The target is a bacterial hemerythrin domain-containing protein.

Target sequence: MEDPMCDHCGCREYPPIAELSADHVEILALAEQLATATRHGTPVDAAGRDRLRSLLEVHAAKEEVGLYPLLIAQMGEQADAYSHLEEEHRDIARAIDAGCFEHHAFYALQRHVEEEEEILFSSALFWFDGDTWDELEAVHRGLPSSPTDVG

Starting binder sequence: SSPLERIVQKAINIIEAVLAAGKVGHEAEGQLRFARRELKQMDVDEHKDFVVKFLFKLVKGLRAISKSEGDEDALEAANMLEPVAEELEAQ

This is the structural model for those sequences.
């Protein structure tokens, strides 16, 4: 790392975190398109909405099966330490399924991503050893990258 | 301040001196800045065992960085911090 300000962006050298961060970029971009259509009262792009929903489902699984349990284990947190983030995944999914995505739902998604990027990824970079990174990578390999991919 | 808080302050002071010297590499600097922030927020009187674990993890991380990157200043930081972690553990 050559820049001390790159503690959670694309300067990460750990593939599972880079993958989650890339998911966040695409999720936010698709969610913004949905929020824009909702704000303008224009038809929702069904393909974009379906892509967002599938991407969110796989992404949430990576975090709920991998990142969150591994953080709990390494840090000694209580089992429910990240339950608010899991509930937020369900809330965001429901907003997408509702067919419109209000500005407050998009803002909530941004805050959710910000918490993960600024707090959880930083904690993983500090607490995880090589074995833990291997475990997280194995979780990601066991999940599809998209509906059309075979993992 | 409590005896445990004074020991944690020793660790914070070491971290601040190492950062101020500006000799560690980027990876070690990141670990030290994260540790400084976290240690300042921890309540060592309520969570002594966790703070001990945290300090030893920092020492281990700095040594791993030294080995992987040839960062001798990170190794020196680890060597200064380890006695503080041991002192806290002994309480």
């Amino acid at each position: 790392m050559e820049d001390p300000m790159c503690d959670h962006c694309g300067c990460r050298e750990y593939p599972p975190i880079a993958e989650l961060s890339a998911d966040h970029v695409e999720i936010l971009a698709l969610a913004e398109q949905l929020a824009t259509a909702t704000r303008h009262g224009t038809p929702v792009d069904a393909a974009g909405r379906d892509r967002l929903r599938s991407l969110l489902e796989v992404h949430a699984a990576k975090e709920e099966v991998g990142l969150y349990p591994l953080l709990i284990a390494q840090m000694g947190e209580q089992a429910d330490a990240y339950s608010h983030l899991e509930e937020e995944h369900r809330d965001i999914a429901r907003a997408i399924d509702a067919g419109c995505f209000e500005h407050h739902a998009f803002y909530a998604l941004q805050r959710h991503v910000e918490e993960e990027e600024e707090i959880l990824f930083s904690s993983a970079l500090f607490w995880f050893d090589g074995d833990t990174w291997d475990e997280l990578e194995a979780v990601h390999r066991g999940l599809p990258s998209s509906p059309t991919d075979v993992g | 301040s409590s005896p445990l808080e004074r020991i944690v302050q020793k660790a914070i002071n070491i971290i601040e001196a190492v950062l101020a010297a500006g000799k560690v590499g980027h990876e070690a600097e990141g670990q030290l800045r994260f540790a400084r922030r976290e240690l300042k927020q921890m309540d060592v009187d309520e969570h002594k065992d966790f703070v001990v674990k945290f300090l030893f993890k920092l020492v281990k991380g700095l040594r791993a960085i030294s080995k992987s990157e040839g960062d001798e200043d990170a190794l020196e930081a680890a060597n200064m911090l380890e006695p503080v972690a041991e002192e806290l553990e002994a309480q």

All structures and binding outcomes here are computed, not measured.

## Mutant 1

Problem: Binder G30, in helix 2, has no steady target contact. What does G30R do?

Solution: It is predicted to stabilize the complex and becomes the running best. R30 lies against target L125, probably adding contact surface that glycine cannot offer.

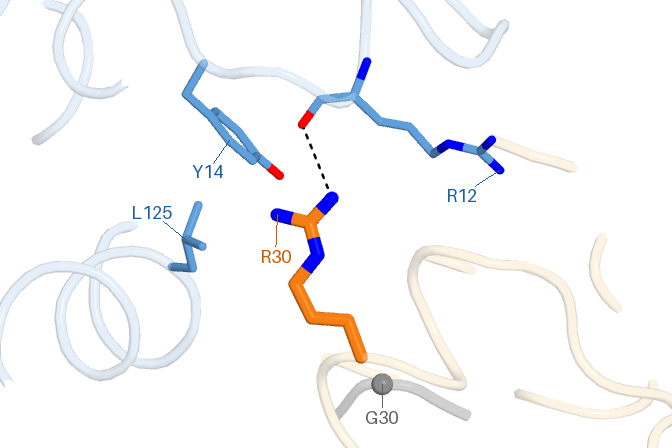
G30R near target R12, Y14 and L125, with the old side chain gray, the new one orange and target residues blue. The close-ups each come from a single predicted structure, whose polar contacts are dashed; the text goes by what most predictions agree on, which may be fewer bonds.

## Mutant 2

Problem: Binder L58, in helix 3, rests against target F126. How does L58F fare?

Solution: Computed binding goes down sharply, and the mutation is dropped. No reliable binding arrangement emerges. Leucine's shape may suit this spot better than a larger, rigid ring.

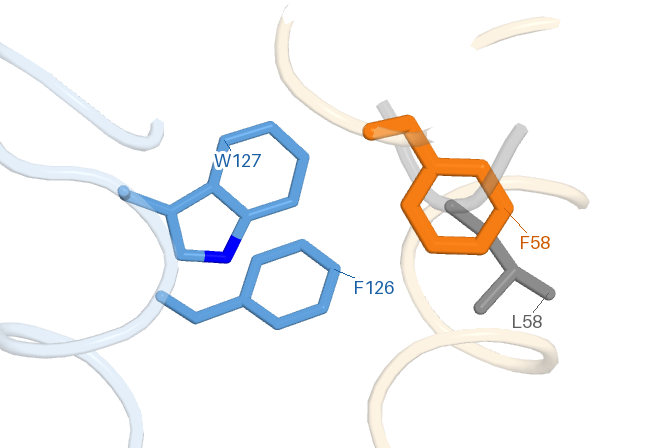
L58F beside target F126 and W127.

## Mutant 3

Problem: Binder R37, in helix 2, hydrogen-bonds to the backbone of target E118, while L58 touches F126. What follows from R37E with L58M?

Solution: This mutant is predicted to bind far worse and is discarded. Its placement is uncertain. Glutamate cannot donate arginine's hydrogen bond and might repel E118, but methionine could also be responsible.

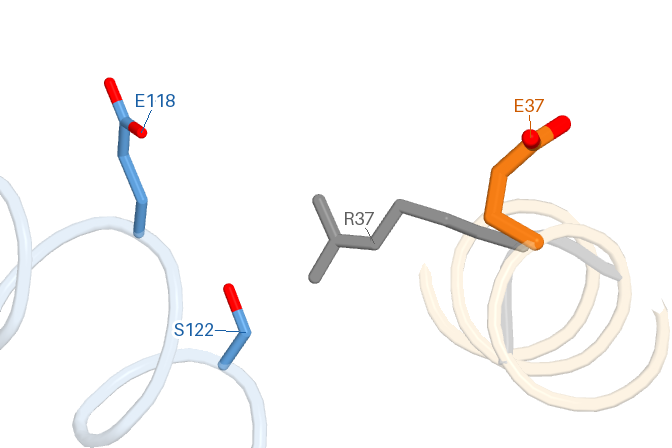
R37E, laid onto the earlier design's pose, near target E118 and S122.

## Mutant 4

Problem: Binder A17, H26, V59 and A85, one in each helix, lack steady target contacts. What about A17F, H26Y, V59I and A85L together?

Solution: They are predicted to destabilize the complex, so the running best stays. Y26 gains a hydrogen bond to the backbone of target H8, and the others remain off the interface. The contacts do not explain the loss.

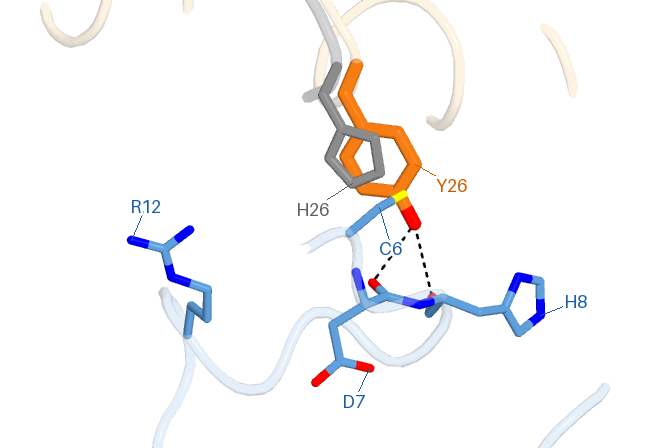
H26Y near target C6, D7, H8 and R12.

## Mutant 5

Problem: Binder Q31 hydrogen-bonds to the backbone of target L125 and touches F126, while F34 covers S122, S123 and F126. In helix 3, K53 hydrogen-bonds to the Q74 backbone and touches W127, and F54 meets F126 and W127. What happens with Q31M, F34S, K53T and F54L?

Solution: Computed binding drops steeply, and none is kept. The binder has no dependable position. Losing aromatic rings and hydrogen-bonding reach probably strips the interface, though no single mutation can be blamed.

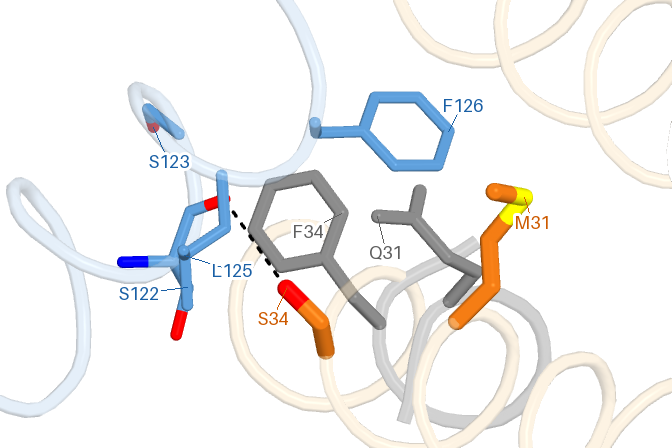
F34S and Q31M near target S122, S123, L125 and F126.

## Mutant 6

Problem: Binder F34, in helix 2, sits against target S122, S123 and F126. What does F34H do alone?

Solution: It is predicted to destabilize the complex greatly and is rejected. The model cannot place the binder with confidence. Histidine is smaller and more polar, suggesting that this patch favors a fully nonpolar ring.

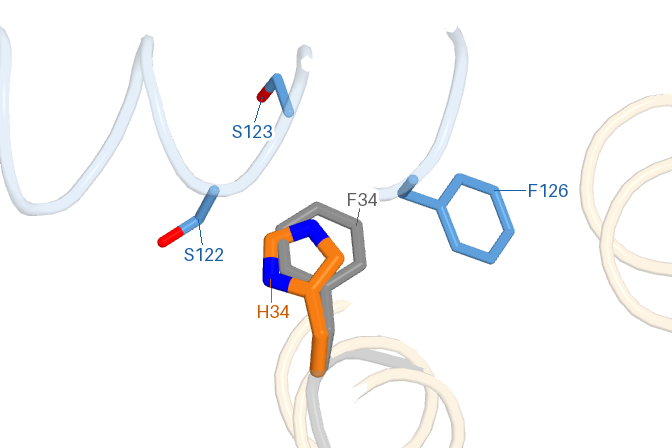
F34H, laid onto the earlier design's pose, beside target S122, S123 and F126.

## Mutant 7

Problem: Binder K57, in helix 3, lies along target F126 and W127 and hydrogen-bonds to the F126 backbone. How does K57R compare?

Solution: The mutant is predicted to bind much worse, so lysine stays. No trustworthy arrangement is found. Both residues are positive, so arginine's broader tip may be what fits poorly.

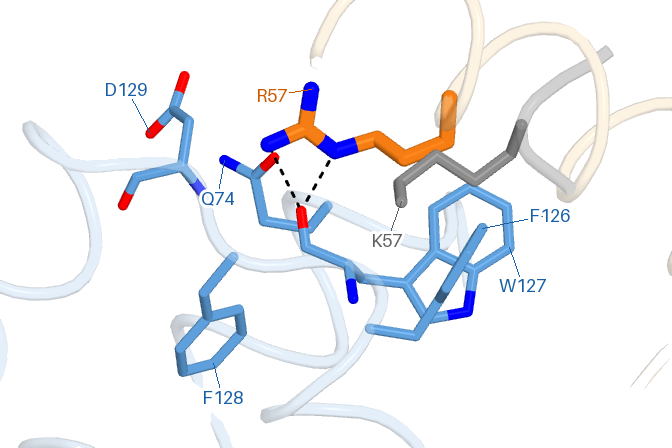
K57R near target Q74, F126, W127, F128 and D129.

## Mutant 8

Problem: Binder L4 (helix 1), Q41 (helix 2), K60 and G61 (helix 3) make no steady target contacts. What comes of L4P, Q41E, K60E and G61N?

Solution: Computed binding goes up, and all four enter the running best. Only N61 reaches the target, hydrogen-bonding to the F126 backbone. The binder shifts: K57 loses its bond to that backbone, R30 leaves L125, and F50 now meets Q78 alongside M75. Asparagine's amide plausibly helps, but its effect is not isolated.

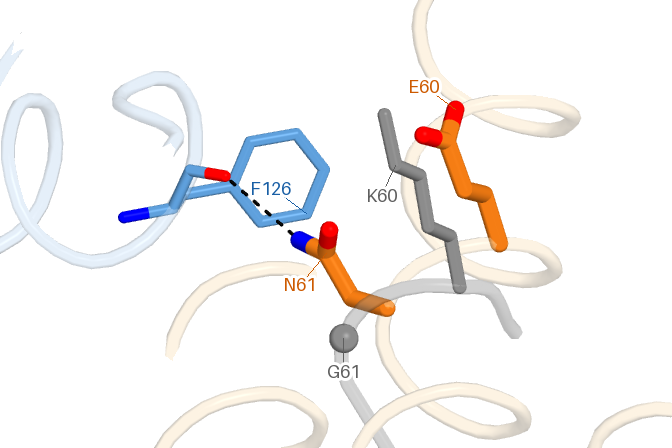
G61N and K60E near target F126.

## Mutant 9

Problem: Binder F34 contacts target S122, S123 and F126, and F54 contacts F126 and W127. What if both gain a hydroxyl, through F34Y and F54Y?

Solution: The pair is predicted to destabilize the complex severely and is set aside. Both rings keep their partners, and Y34 adds a hydrogen bond to S123. However, the binder moves, F50 leaves Q78, and K53 loses its bond to Q74. Accommodating the hydroxyls may cost more than the new bond returns.

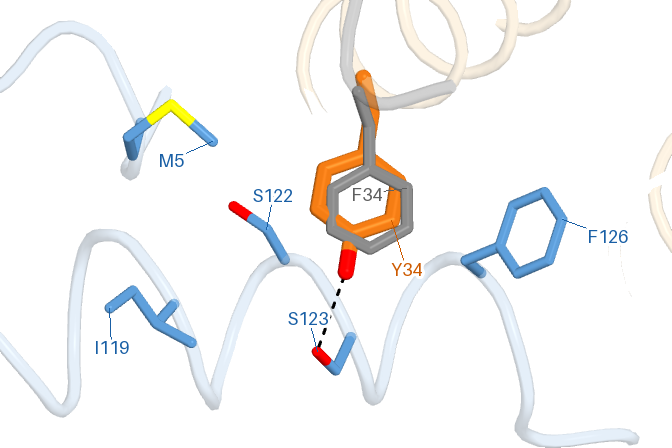
F34Y among target M5, I119, S122, S123 and F126.

## Mutant 10

Problem: In helix 2, binder E27 only grazes target G10, and E29 has no steady contact. What do E27Y and E29R do?

Solution: This mutant is predicted to bind better and becomes the running best. Y27 rests against target E13 and hydrogen-bonds to it, while R29 stays off the interface. Tyrosine is the likelier contributor, although replacing two negative charges may also suit this acidic region.

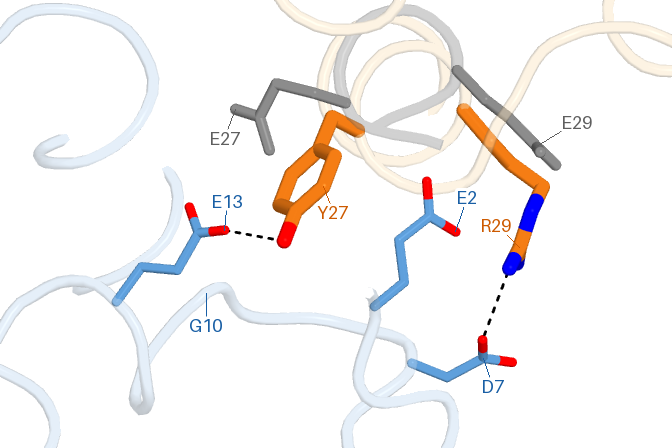
E27Y and E29R near target E2, D7, G10 and E13.

## Mutant 11

Problem: Binder E38, in helix 2, has no steady contact, while loop residue H47 leans on target Q78 and hydrogen-bonds to it. How do E38L and H47Q fare?

Solution: Computed binding goes down, and neither is retained. Q47 keeps the hydrogen bond but loses the packing, and L38 gains no contact. Histidine's flat ring may matter, though E38L could contribute.

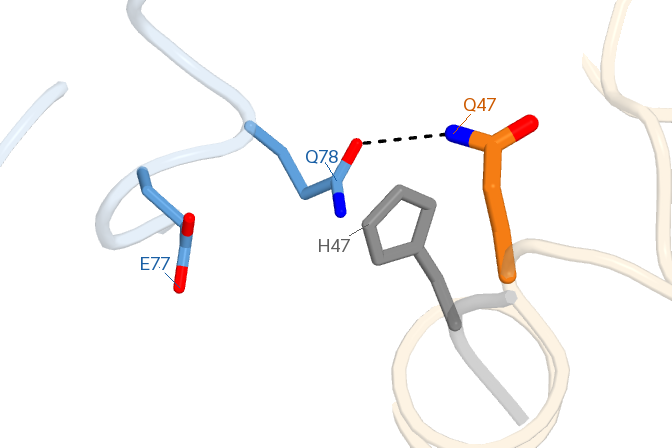
H47Q near target E77 and Q78.

## Mutant 12

Problem: Binder F34 covers target S122, S123 and F126, and N61 hydrogen-bonds to the F126 backbone. What results from F34M with N61I?

Solution: The mutant is predicted to bind far worse, leaving the running best unchanged. Its position on the target is unresolved. Methionine lacks a ring and isoleucine's side chain cannot hydrogen-bond, so either could be responsible.

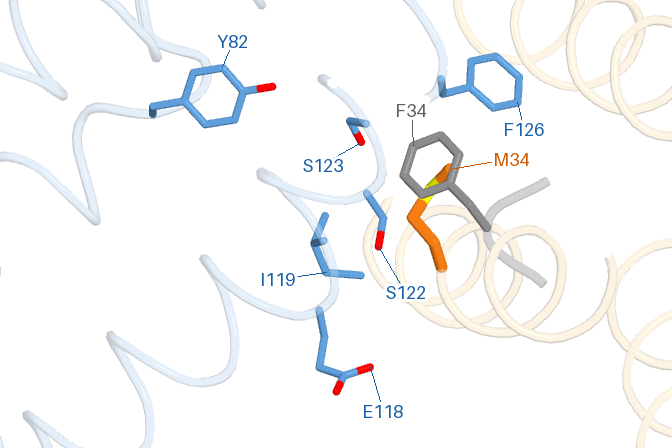
F34M near target Y82, E118, I119, S122, S123 and F126.

## Mutant 13

Problem: Binder F34, F54 and L58 surround target F126, while F50 touches M75, Q78 and W127. What happens with F34Y, F50A, F54W and L58I?

Solution: Computed binding falls heavily, and all four are dropped. No convincing complex is modelled. Removing one ring, enlarging two and moving leucine's branch probably spoils the nonpolar fit, but the effects cannot be separated.

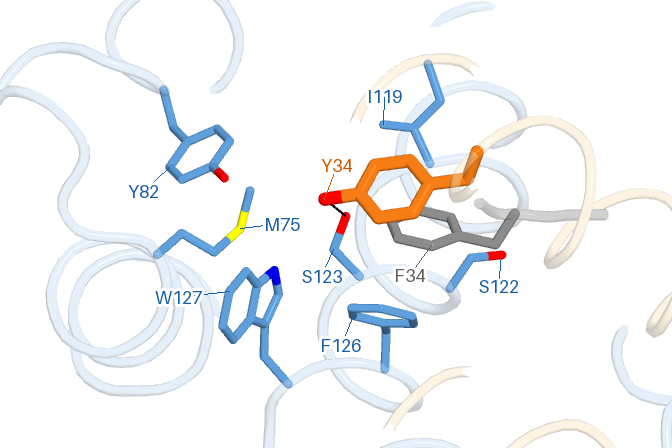
F34Y near target M75, Y82, I119, S122, S123, F126 and W127.

## Mutant 14

Problem: Binder R29, in helix 2, lacks a steady target contact. What does R29K do?

Solution: Computed binding is essentially unchanged, and the running best keeps arginine. K29 also stays off the interface, and the charge is preserved, which probably explains the tolerance.

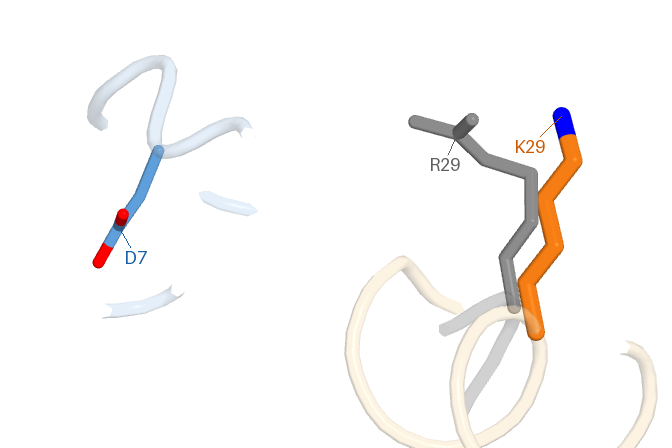
R29K near target D7.

## Mutant 15

Problem: In the running best, R29 has no steady contact, R30 touches target C9 and L125, H47 leans on and hydrogen-bonds to Q78, and L58 meets F126. What follows from R29K, R30Q, H47K and L58F?

Solution: Together they are predicted to destabilize the complex greatly and are discarded. K29, Q30 and K47 make no steady contacts. F58 still touches F126, but the binder shifts, separating Q31 from F126 and F50 from Q78. Given the earlier single mutants, L58F is a likely contributor and R29K an unlikely one; the contacts lost at 30 and 47 may add to the cost.

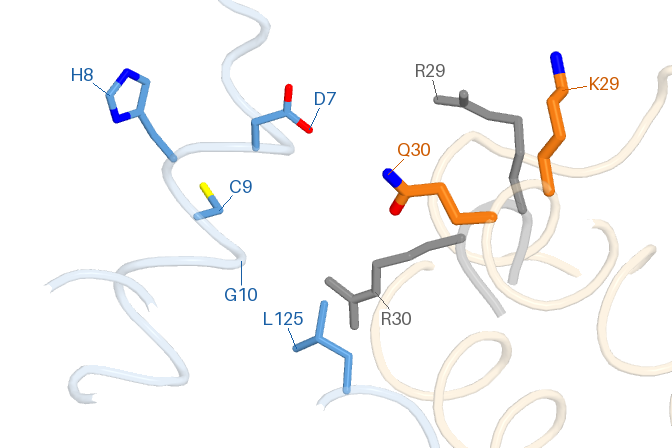
R30Q and R29K near target D7, H8, C9, G10 and L125.

## What the target wants

The best design overall is mutant 10, carrying L4P, E27Y, E29R, G30R, Q41E, K60E and G61N. It is predicted to bind far better than the start, with a confidently modelled interface.

Final binder sequence: SSPPERIVQKAINIIEAVLAAGKVGHYARRQLRFARRELKEMDVDEHKDFVVKFLFKLVENLRAISKSEGDEDALEAANMLEPVAEELEAQ

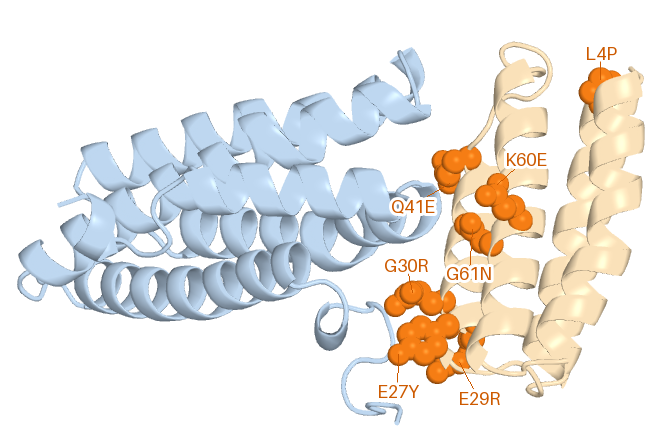
The final complex, with the target pale blue, the binder pale orange and side chains that differ from the start as orange spheres.

The predictions favor a closely fitted nonpolar cluster around target F126 and W127: binder F34, F50, F54 and L58, flanked by the slender chain of K57. Around it, they favor keeping hydrogen-bonding side chains at binder Q31, K53 and N61, which reach the target backbone at L125, Q74 and F126. At the edges, they favor binder R30 against target C9 and L125, Y27 against E13, and H47 against Q78. Of the final design's mutations, only G30R is tested alone.

The predictions argue against F34H, K57R and L58F individually, and against broader reshaping of the cluster. Every mutant altering F34 is predicted to bind far worse, and an added hydrogen bond does not guarantee a computed gain.